# Sequence edits to a nanobody against a DUF2383 domain-containing protein

The target is a DUF2383 domain-containing protein from Chitinophaga.

Target sequence: MQLNEKLLEALSDLVRINQDRVDGYKKAIELTEDTDLKALFQRMADESHTYIDQLNNVLLDGGGDVAQGSSVYGKLYRTWMNVKATFSGRDRQVLLSSCEYAEDATQRSYEEVLRSSTPMPYSVRELIANQKGALRGSHETVRTYRDLEKIPH

Starting nanobody, numbered sequentially along the chain: QVQLVESGGGLVQAGDSLRLSCAASGRGFQFDSYGWFRQALGKEREFVAVISAFNGKTYYTDSVKGRFTISRDNAKNTVYLQMNSLKPEDTAVYYCARVSYIGGRIELLVSRAAYWGQGTQVTVSS

Backbone model:
Amino acid sequence: MQLNEKLLEALSDLVRINQDRVDGYKKAIELTEDTDLKALFQRMADESHTYIDQLNNVLLDGGGDVAQGSSVYGKLYRTWMNVKATFSGRDRQVLLSSCEYAEDATQRSYEEVLRSSTPMPYSVRELIANQKGALRGSHETVRTYRDLEKIPH
Amino acid sequence: QVQLVESGGGLVQAGDSLRLSCAASGRGFQFDSYGWFRQALGKEREFVAVISAFNGKTYYTDSVKGRFTISRDNAKNTVYLQMNSLKPEDTAVYYCARVSYIGGRIELLVSRAAYWGQGTQVTVSS
Repeated sequence: MQLNEKLLEALSDLVRINQDRVDGYKKAIELTEDTDLKALFQRMADESHTYIDQLNNVLLDGGGDVAQGSSVYGKLYRTWMNVKATFSGRDRQVLLSSCEYAEDATQRSYEEVLRSSTPMPYSVRELIANQKGALRGSHETVRTYRDLEKIPH
Repeated sequence: QVQLVESGGGLVQAGDSLRLSCAASGRGFQFDSYGWFRQALGKEREFVAVISAFNGKTYYTDSVKGRFTISRDNAKNTVYLQMNSLKPEDTAVYYCARVSYIGGRIELLVSRAAYWGQGTQVTVSS
């Protein structure tokens, strides 16, 4: 199947967005001492690695090139670079809020692709919608962890 | 998250057939590509076959072309390897794995697979 060039570019953009997310969560792992957060953030990075693989498979089978391994940053690079701890790892709510903000931006980027007028085979639309849905669940998990920090024991 | 369990191996005679199964758990099976790999005693693990998620394209190592067929059943979350006209040199432990297909170099992509399970033994006697 030969995909049109605008769709190939949109898929490449989603690959780069997922690479930004991987890099962001790797940074978040370094910023926290909490083992439960390290495990959560590793799971989030692993999730995006899966999506990168799925999108690159579609790119190759659709007549495009893989969009990894370049120095080209995705459009959410700066958003994920703003993930930070302004502390020694003790205010996990701030770190989680930064991740939650970046997750919301990721959701909007997926929605923009799905709302685009670019012709798209059903199988490609289903893939993107599935990734967006799973990322929404991940987003809600980060939000839940953040909100638990707001509730006193 | 995704767990893969191989089965269907056994002891057979040259010329026989076997069908291996790889059951996957978890969501999104239909969006992943899968491959079969094998490791004979004293040898490095080698690629056997891959099936792409997107268009169902298959690719085989030369020594099994025409004899082995990889397939998938998305309703059962299962990948199969139909092995016909088995030869003693097909004797190995067979593994399945979720694969990344980049640049046509499947073996390079498998190095990122986090886990190799126990596999299923196939033994082909003369």

All structures and all effects of the edits are inferred from computational predictions, and none is measured.

## Design 1

The binder receives glutamine in place of Ser33 in CDR1, with histidine in place of Tyr101 and tyrosine in place of Gly103 in CDR3. Ser33 hydrogen-bonds to target Asn57, Tyr101 grazes target Asn57, Leu60 and Asp61, and Gly103 brushes Leu60.

Predicted binding under these edits is impaired, and the starting sequence remains the incumbent. The variant cannot be placed reliably, so contacts do not explain the loss.

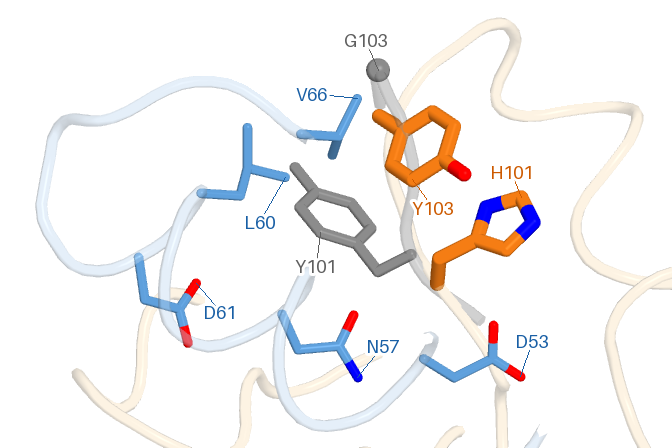
Histidine in place of Tyr101 and tyrosine in place of Gly103 near target Asn57, Leu60 and Asp61, with old side chains gray, new ones orange and target residues blue. Each close-up shows one of several predicted models, with close polar atoms joined by dashes; the text follows the consensus of the predictions, so the two can differ.

## Design 2

CDR3 takes valine in place of Tyr101 and alanine in place of Arg112. Tyr101 lightly touches target Asn57, Leu60 and Asp61, while Arg112 forms a salt bridge with target Asp53.

The modelled interaction with the target suffers, and both edits are dropped. No dependable pose emerges. Alanine cannot pair with a carboxylate, although the valine may also contribute.

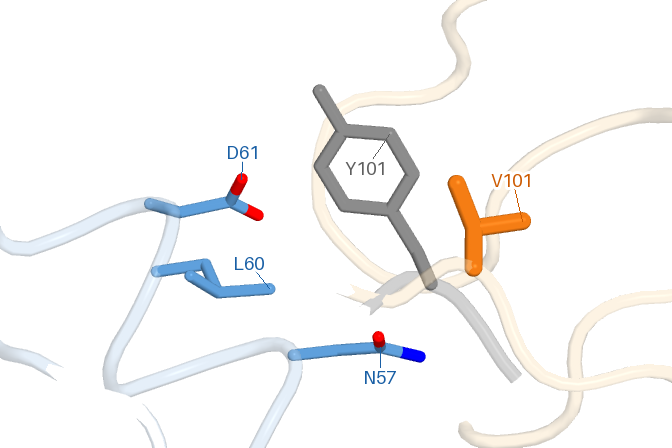
Valine in place of Tyr101, beside target Asn57, Leu60 and Asp61.

## Design 3

The only edit is asparagine in place of Phe31, a CDR1 residue that rests against target Gln54, Glu126, Leu127 and Asn130.

With this edit, the binder is expected to bind more loosely, so Phe31 stays. The new contacts are uncertain, but a small polar amide probably cannot replace the ring's broad nonpolar surface.

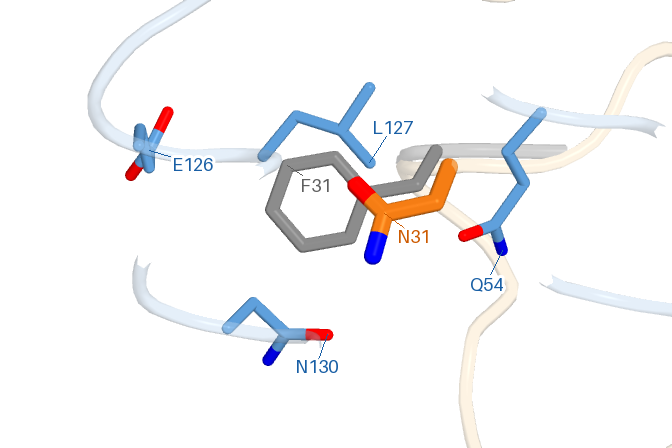
Asparagine in place of Phe31, overlaid on the incumbent's pose, with target Gln54, Glu126, Leu127 and Asn130.

## Design 4

The binder carries tyrosine in place of Phe31 and threonine in place of Tyr101. The former ring packs around target Gln54 and Leu127, and the latter skims the surface near target Leu60.

Computed binding under this pair is impaired, and the incumbent stands. The variant has no well-defined pose. An added hydroxyl may be costly beside Leu127, but its effect cannot be separated from the loss of the CDR3 ring.

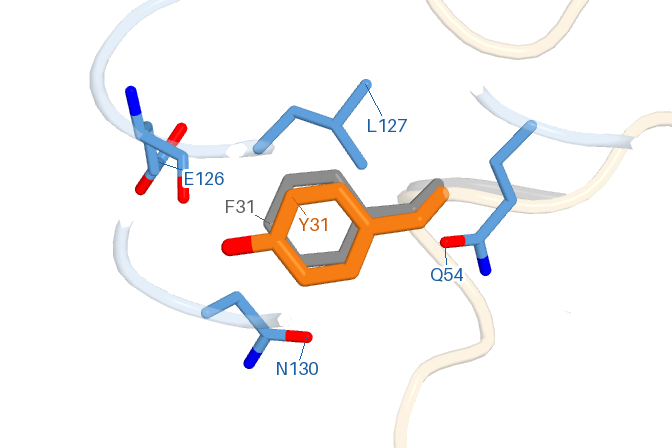
Tyrosine in place of Phe31, overlaid on the incumbent's pose, with target Gln54, Glu126, Leu127 and Asn130.

## Design 5

Tyrosine in place of Phe31 now accompanies tyrosine in place of Asn55 in CDR2 and leucine in place of Ile102 in CDR3. Phe31 covers the patch around target Leu127, Asn55 lies against target Asp61, and Ile102 meets target Val66.

The predicted interaction suffers, and none of the edits is kept. Without a trustworthy arrangement of the chains, the cause remains open.

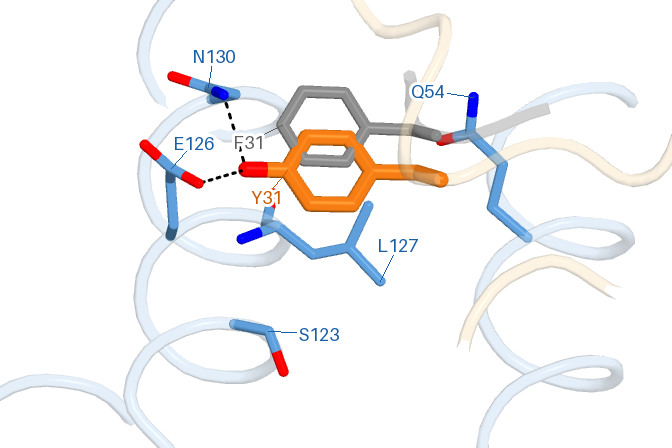
Tyrosine in place of Phe31, among target Gln54, Ser123, Glu126, Leu127 and Asn130.

## Design 6

Leucine in place of Ile102 appears alone, altering the binder side chain that contacts target Val66.

Once it carries leucine, the binder is predicted to hold the target more loosely, and isoleucine is retained. The new contacts are unresolved. Since the two residues are isomers, branching may matter for packing or loop shape in this version of CDR3.

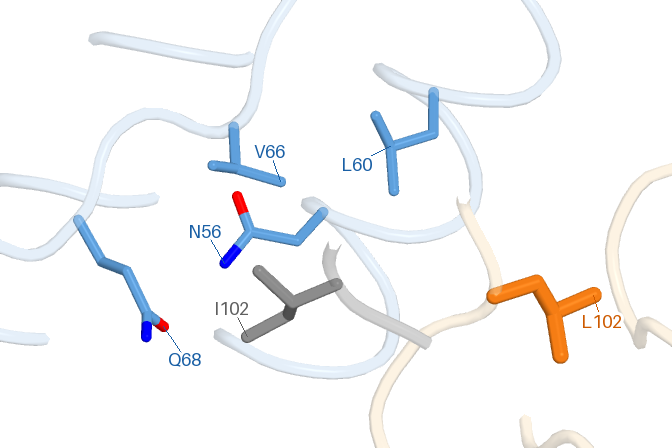
Leucine in place of Ile102, overlaid on the incumbent's pose, near target Leu60 and Val66.

## Design 7

CDR3 receives leucine in place of Arg98 and tyrosine in place of Ser100. Arg98 packs against and hydrogen-bonds to target Thr50, and Ser100 does the same with target Asp53.

Modelled binding under these edits is impaired, leaving the incumbent unchanged. No reliable pose is found. Less polar side chains plausibly suit this polar patch poorly, though neither edit is isolated.

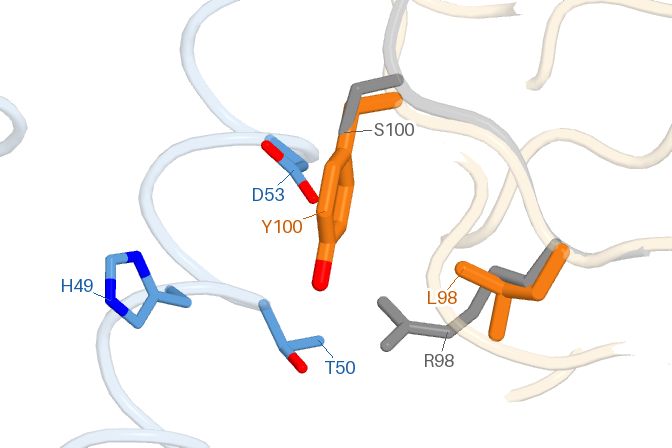
Leucine in place of Arg98 and tyrosine in place of Ser100, overlaid on the incumbent's pose, with target His49, Thr50 and Asp53.

## Design 8

The binder takes asparagine in place of Ser33, arginine in place of Gly103 and proline in place of Arg105. Ser33 hydrogen-bonds to target Asn57, Gly103 brushes target Leu60, and Arg105 in CDR3 has no lasting contact.

The predicted interaction benefits, and this design becomes the incumbent. Asn33 keeps the bond to Asn57, while Arg103 lies against Leu60 and forms a salt bridge with target Asp65. Pro105 has no steady partner.

Elsewhere, binder Arg98 gains a salt bridge with target Asp53 as binder Ser100 loses its hydrogen bond there. Binder Tyr101 takes over from Ile102 against target Val66, and binder Arg27 reaches target Ala134. Better charge pairing is a likely reason for the gain, but the credit belongs to the edits jointly.

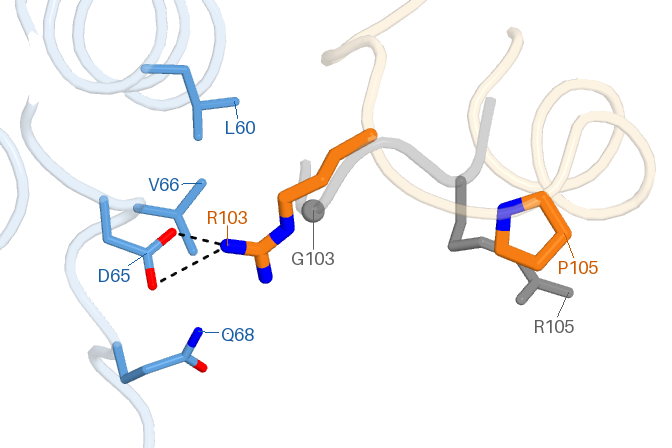
Arginine in place of Gly103 and proline in place of Arg105, with target Leu60, Asp65, Val66 and Gln68.

## Design 9

The edit is asparagine in place of Leu108, a CDR3 residue without consistent target contact.

Once this variant is adopted, the binder is expected to bind more tightly, and the edit is carried forward. Asn108 also lacks a stable contact, but binder Tyr101 now packs against target Asn57. The effect is presumably indirect, perhaps through loop conformation.

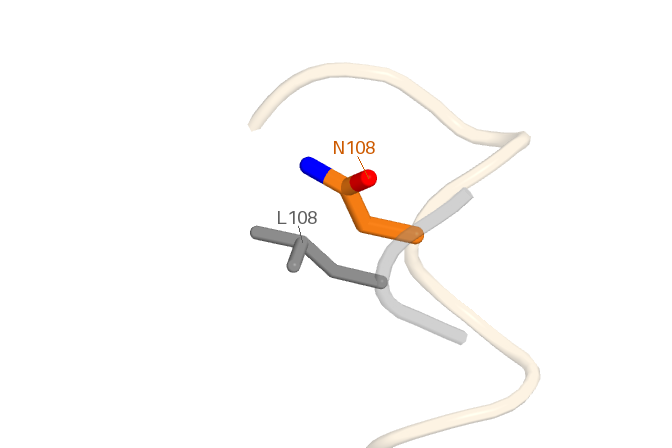
Asparagine in place of Leu108, with no target residue close enough to draw.

## Design 10

The binder carries threonine in place of Phe54 in CDR2, histidine in place of Arg98 and leucine in place of Arg103. Phe54 rests on target Val58 and Asp61. Arg98 contacts target Thr50 and pairs with Asp53, while Arg103 contacts target Leu60 and pairs with Asp65.

Predicted binding under these edits is severely impaired, and all are discarded. The variant's placement is uncertain. Removing an aromatic ring together with the charges facing the aspartates probably accounts for the large loss.

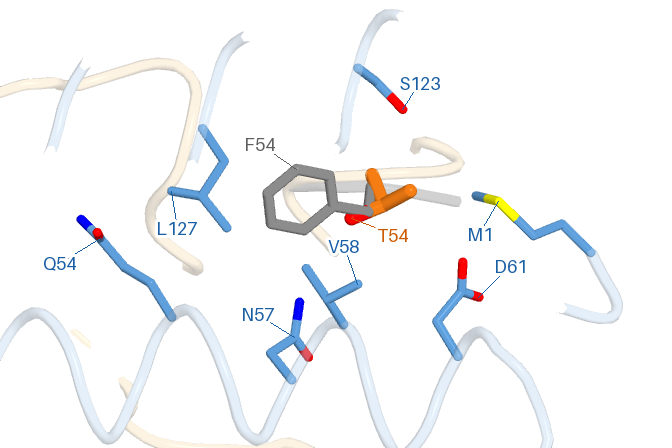
Threonine in place of Phe54, overlaid on the incumbent's pose, near target Asn57, Val58 and Asp61.

## Design 11

Serine in place of Asn33 restores the binder's starting residue, alongside leucine in place of Ile102. Asn33 hydrogen-bonds to target Asn57, and Ile102 now only grazes target Asn57 and Leu60.

The computed interaction suffers greatly, so the incumbent stays. No dependable pose is available to explain why. The remodelled interface may need asparagine's longer reach, but leucine was unfavorable alone in design 6 and could share responsibility.

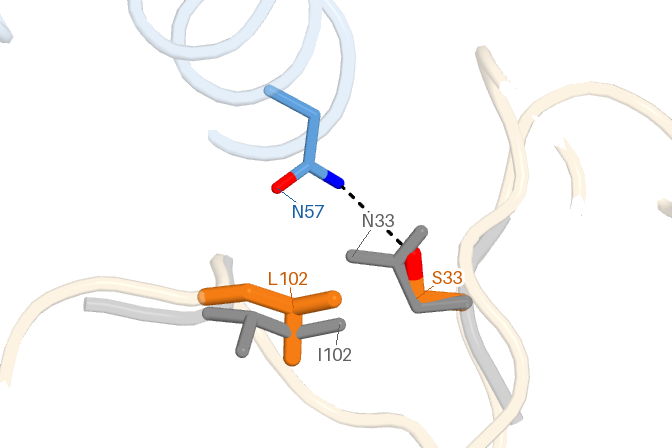
Serine in place of Asn33 and leucine in place of Ile102, with target Asn57.

## Design 12

CDR1 takes arginine in place of Gln30 and leucine in place of Asp32. Gln30 makes glancing contact with target Glu126, and Asp32 hydrogen-bonds to target Gln54.

With these edits, the binder is predicted to bind more tightly, and it becomes the incumbent. Arg30 forms a salt bridge with Glu126, and Leu32 packs against target Asp53 and Gln54. Backbone hydrogen bonds appear between binder Arg27 and target Gln54, and between binder Phe31 and target Asn57. Phe31 trades target Glu126 and Asn130 for Val58, while binder Asn55 loses its packing against target Asp61.

Both edits make CDR1 more positive, which probably suits this acidic surface, although their separate contributions are unknown.

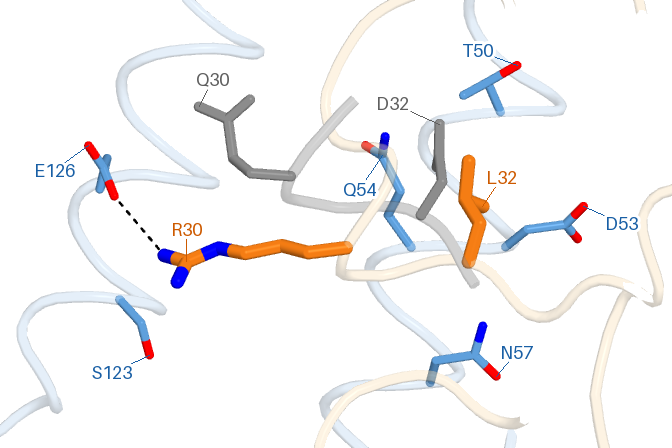
Arginine in place of Gln30 and leucine in place of Asp32, near target Asp53, Gln54 and Glu126.

## Design 13

The edit is glycine in place of Tyr115, which lies at the end of CDR3 against target Asp46.

Modelled binding under this edit is sharply impaired, and tyrosine is kept. The variant has no convincing pose. Glycine removes the packing surface and frees the backbone, and either change could underlie the loss.

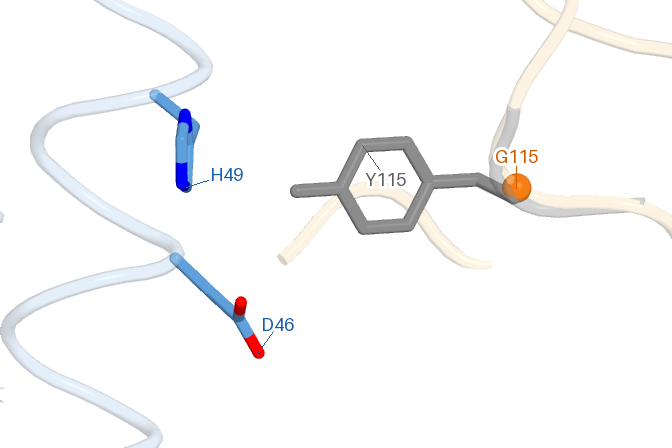
Glycine in place of Tyr115, overlaid on the incumbent's pose, with target Asp46 and His49.

## Design 14

The binder receives asparagine in place of Arg103, the salt-bridge partner of target Asp65.

The predicted interaction suffers heavily, so arginine remains. The binder shifts, leaving Asn103 in faint contact with target Asp46, Glu47 and Thr50. CDR1 loses its backbone hydrogen bonds to target Gln54 and Asn57 and its packing against Val58. This single edit suggests that the long, charged side chain helps fix the orientation of the whole binder.

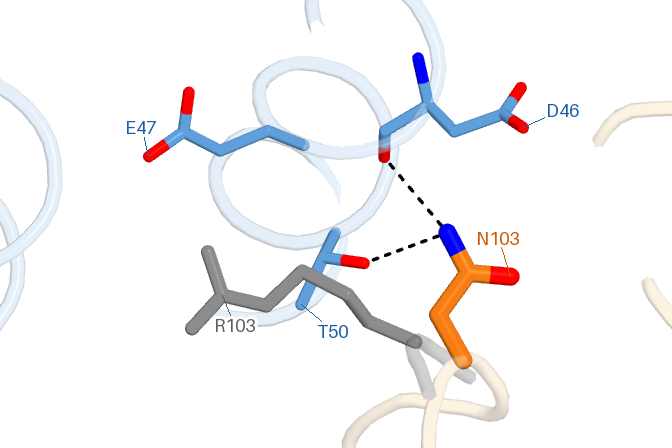
Asparagine in place of Arg103, with the incumbent overlaid on the new pose, near target Asp46, Glu47 and Thr50.

## Design 15

CDR3 carries leucine in place of Val110 and asparagine in place of Ala114. Neither original residue touches the target consistently.

Once these edits are adopted, the binder is expected to hold the target more tightly, and both are carried forward. The new residues also lack steady partners, so contacts do not explain the gain.

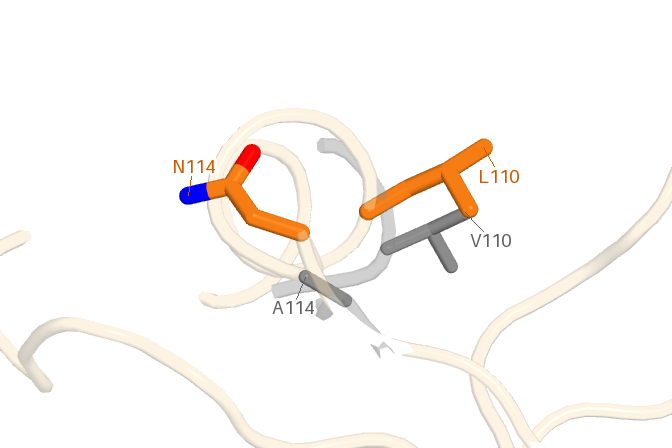
Leucine in place of Val110 and asparagine in place of Ala114, with no target residue close enough to draw.

## Design 16

The binder takes arginine in place of Ser52 in CDR2 and leucine in place of Ile102. Both originally contacted the target, but neither does so steadily in the incumbent.

Predicted binding under this pair is roughly preserved, and the incumbent is retained. Arg52 finds no lasting partner, and Leu102 merely brushes target Leu60. The contrast with design 6 suggests that leucine's cost depends on the surrounding sequence.

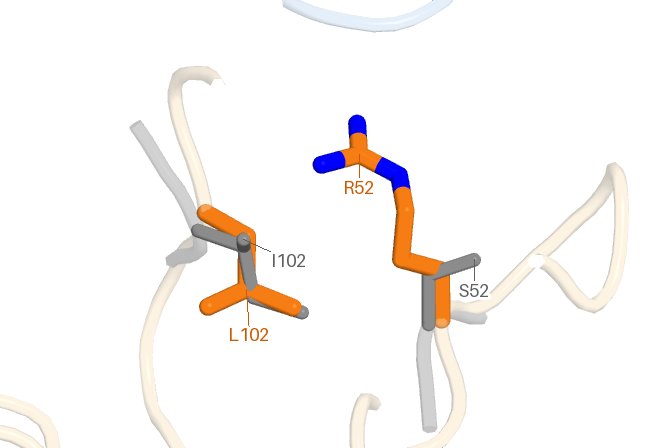
Arginine in place of Ser52 and leucine in place of Ile102, with no target residue close enough to draw.

## Design 17

The binder receives lysine in place of Arg27 in CDR1, tyrosine in place of Phe54 and histidine in place of Tyr115. Arg27 has a backbone hydrogen bond to target Gln54 and rests on Ala134. Phe54 covers target Asn57, Val58 and Asp61. Tyr115 hydrogen-bonds to target Asp46 and packs against it and His49.

The modelled interaction suffers greatly, and the edits are rejected. The binder moves, so that Lys27 pairs with target Asp65, Tyr54 meets target His49 and His115 hydrogen-bonds to target Asp61. Binder Leu32 loses its packing against target Asp53. Though chemically conservative, the edits together apparently disrupt a fit that the new contacts cannot replace.

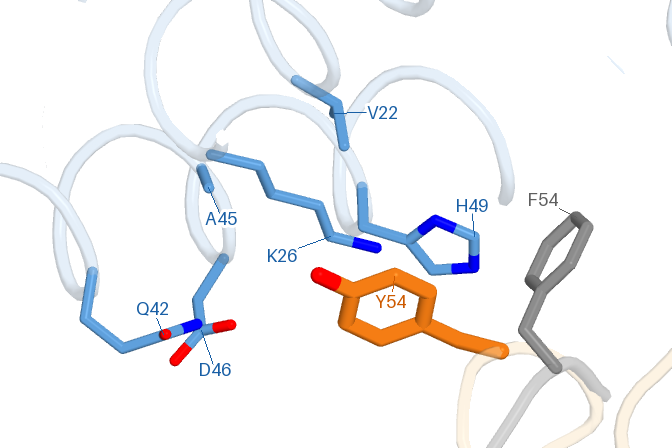
Tyrosine in place of Phe54, with the incumbent overlaid on the new pose, near target Ala45, Asp46 and His49.

## What the predictions favor

The best design overall is design 15, which accumulates the edits of designs 8, 9, 12 and 15 and is predicted to bind far better than the start, with a confidently modelled interface.

Final sequence: QVQLVESGGGLVQAGDSLRLSCAASGRGFRFLNYGWFRQALGKEREFVAVISAFNGKTYYTDSVKGRFTISRDNAKNTVYLQMNSLKPEDTAVYYCARVSYIRGPIENLLSRANYWGQGTQVTVSS

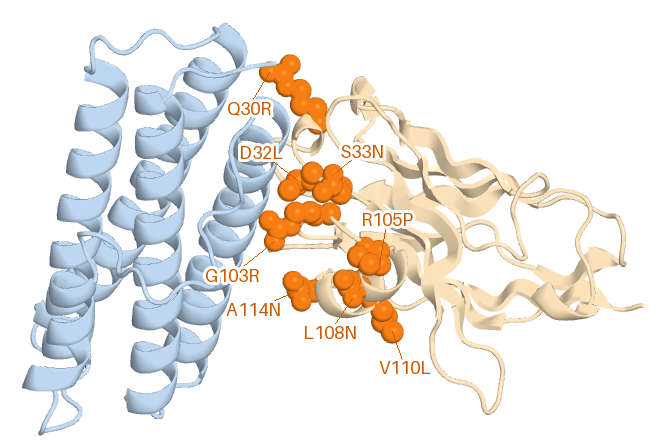
The final complex, with the target pale blue, the binder pale orange and side chains that differ from the start as orange spheres.

The predictions favor arginines facing the acidic residues of this largely helical site: binder Arg30 with target Glu126, Arg98 with Asp53 and nearby Thr50, and Arg103 with Asp65 in a target loop. Only Arg103 is tested alone.

They also favor aromatic and nonpolar packing, with binder Phe31 against target Gln54, Val58 and Leu127, and binder Tyr115 against target Asp46 and His49, both supported by single edits. Binder Phe54 near target Val58, Leu32 against Asp53 and Gln54, and Tyr101 against Leu60 and Val66 have support only from combined edits. Binder Asn33 supplies a hydrogen bond to target Asn57, while backbone bonds tie binder Arg27 and Gly28 to target Gln54, and Phe31 to Asn57. Away from direct contact, CDR3 does better with Asn108 and with Leu110 and Asn114 together.

The predictions argue against replacing the contacting rings with small residues, removing the arginines paired with aspartates, and assuming that a conservative edit at the interface is harmless.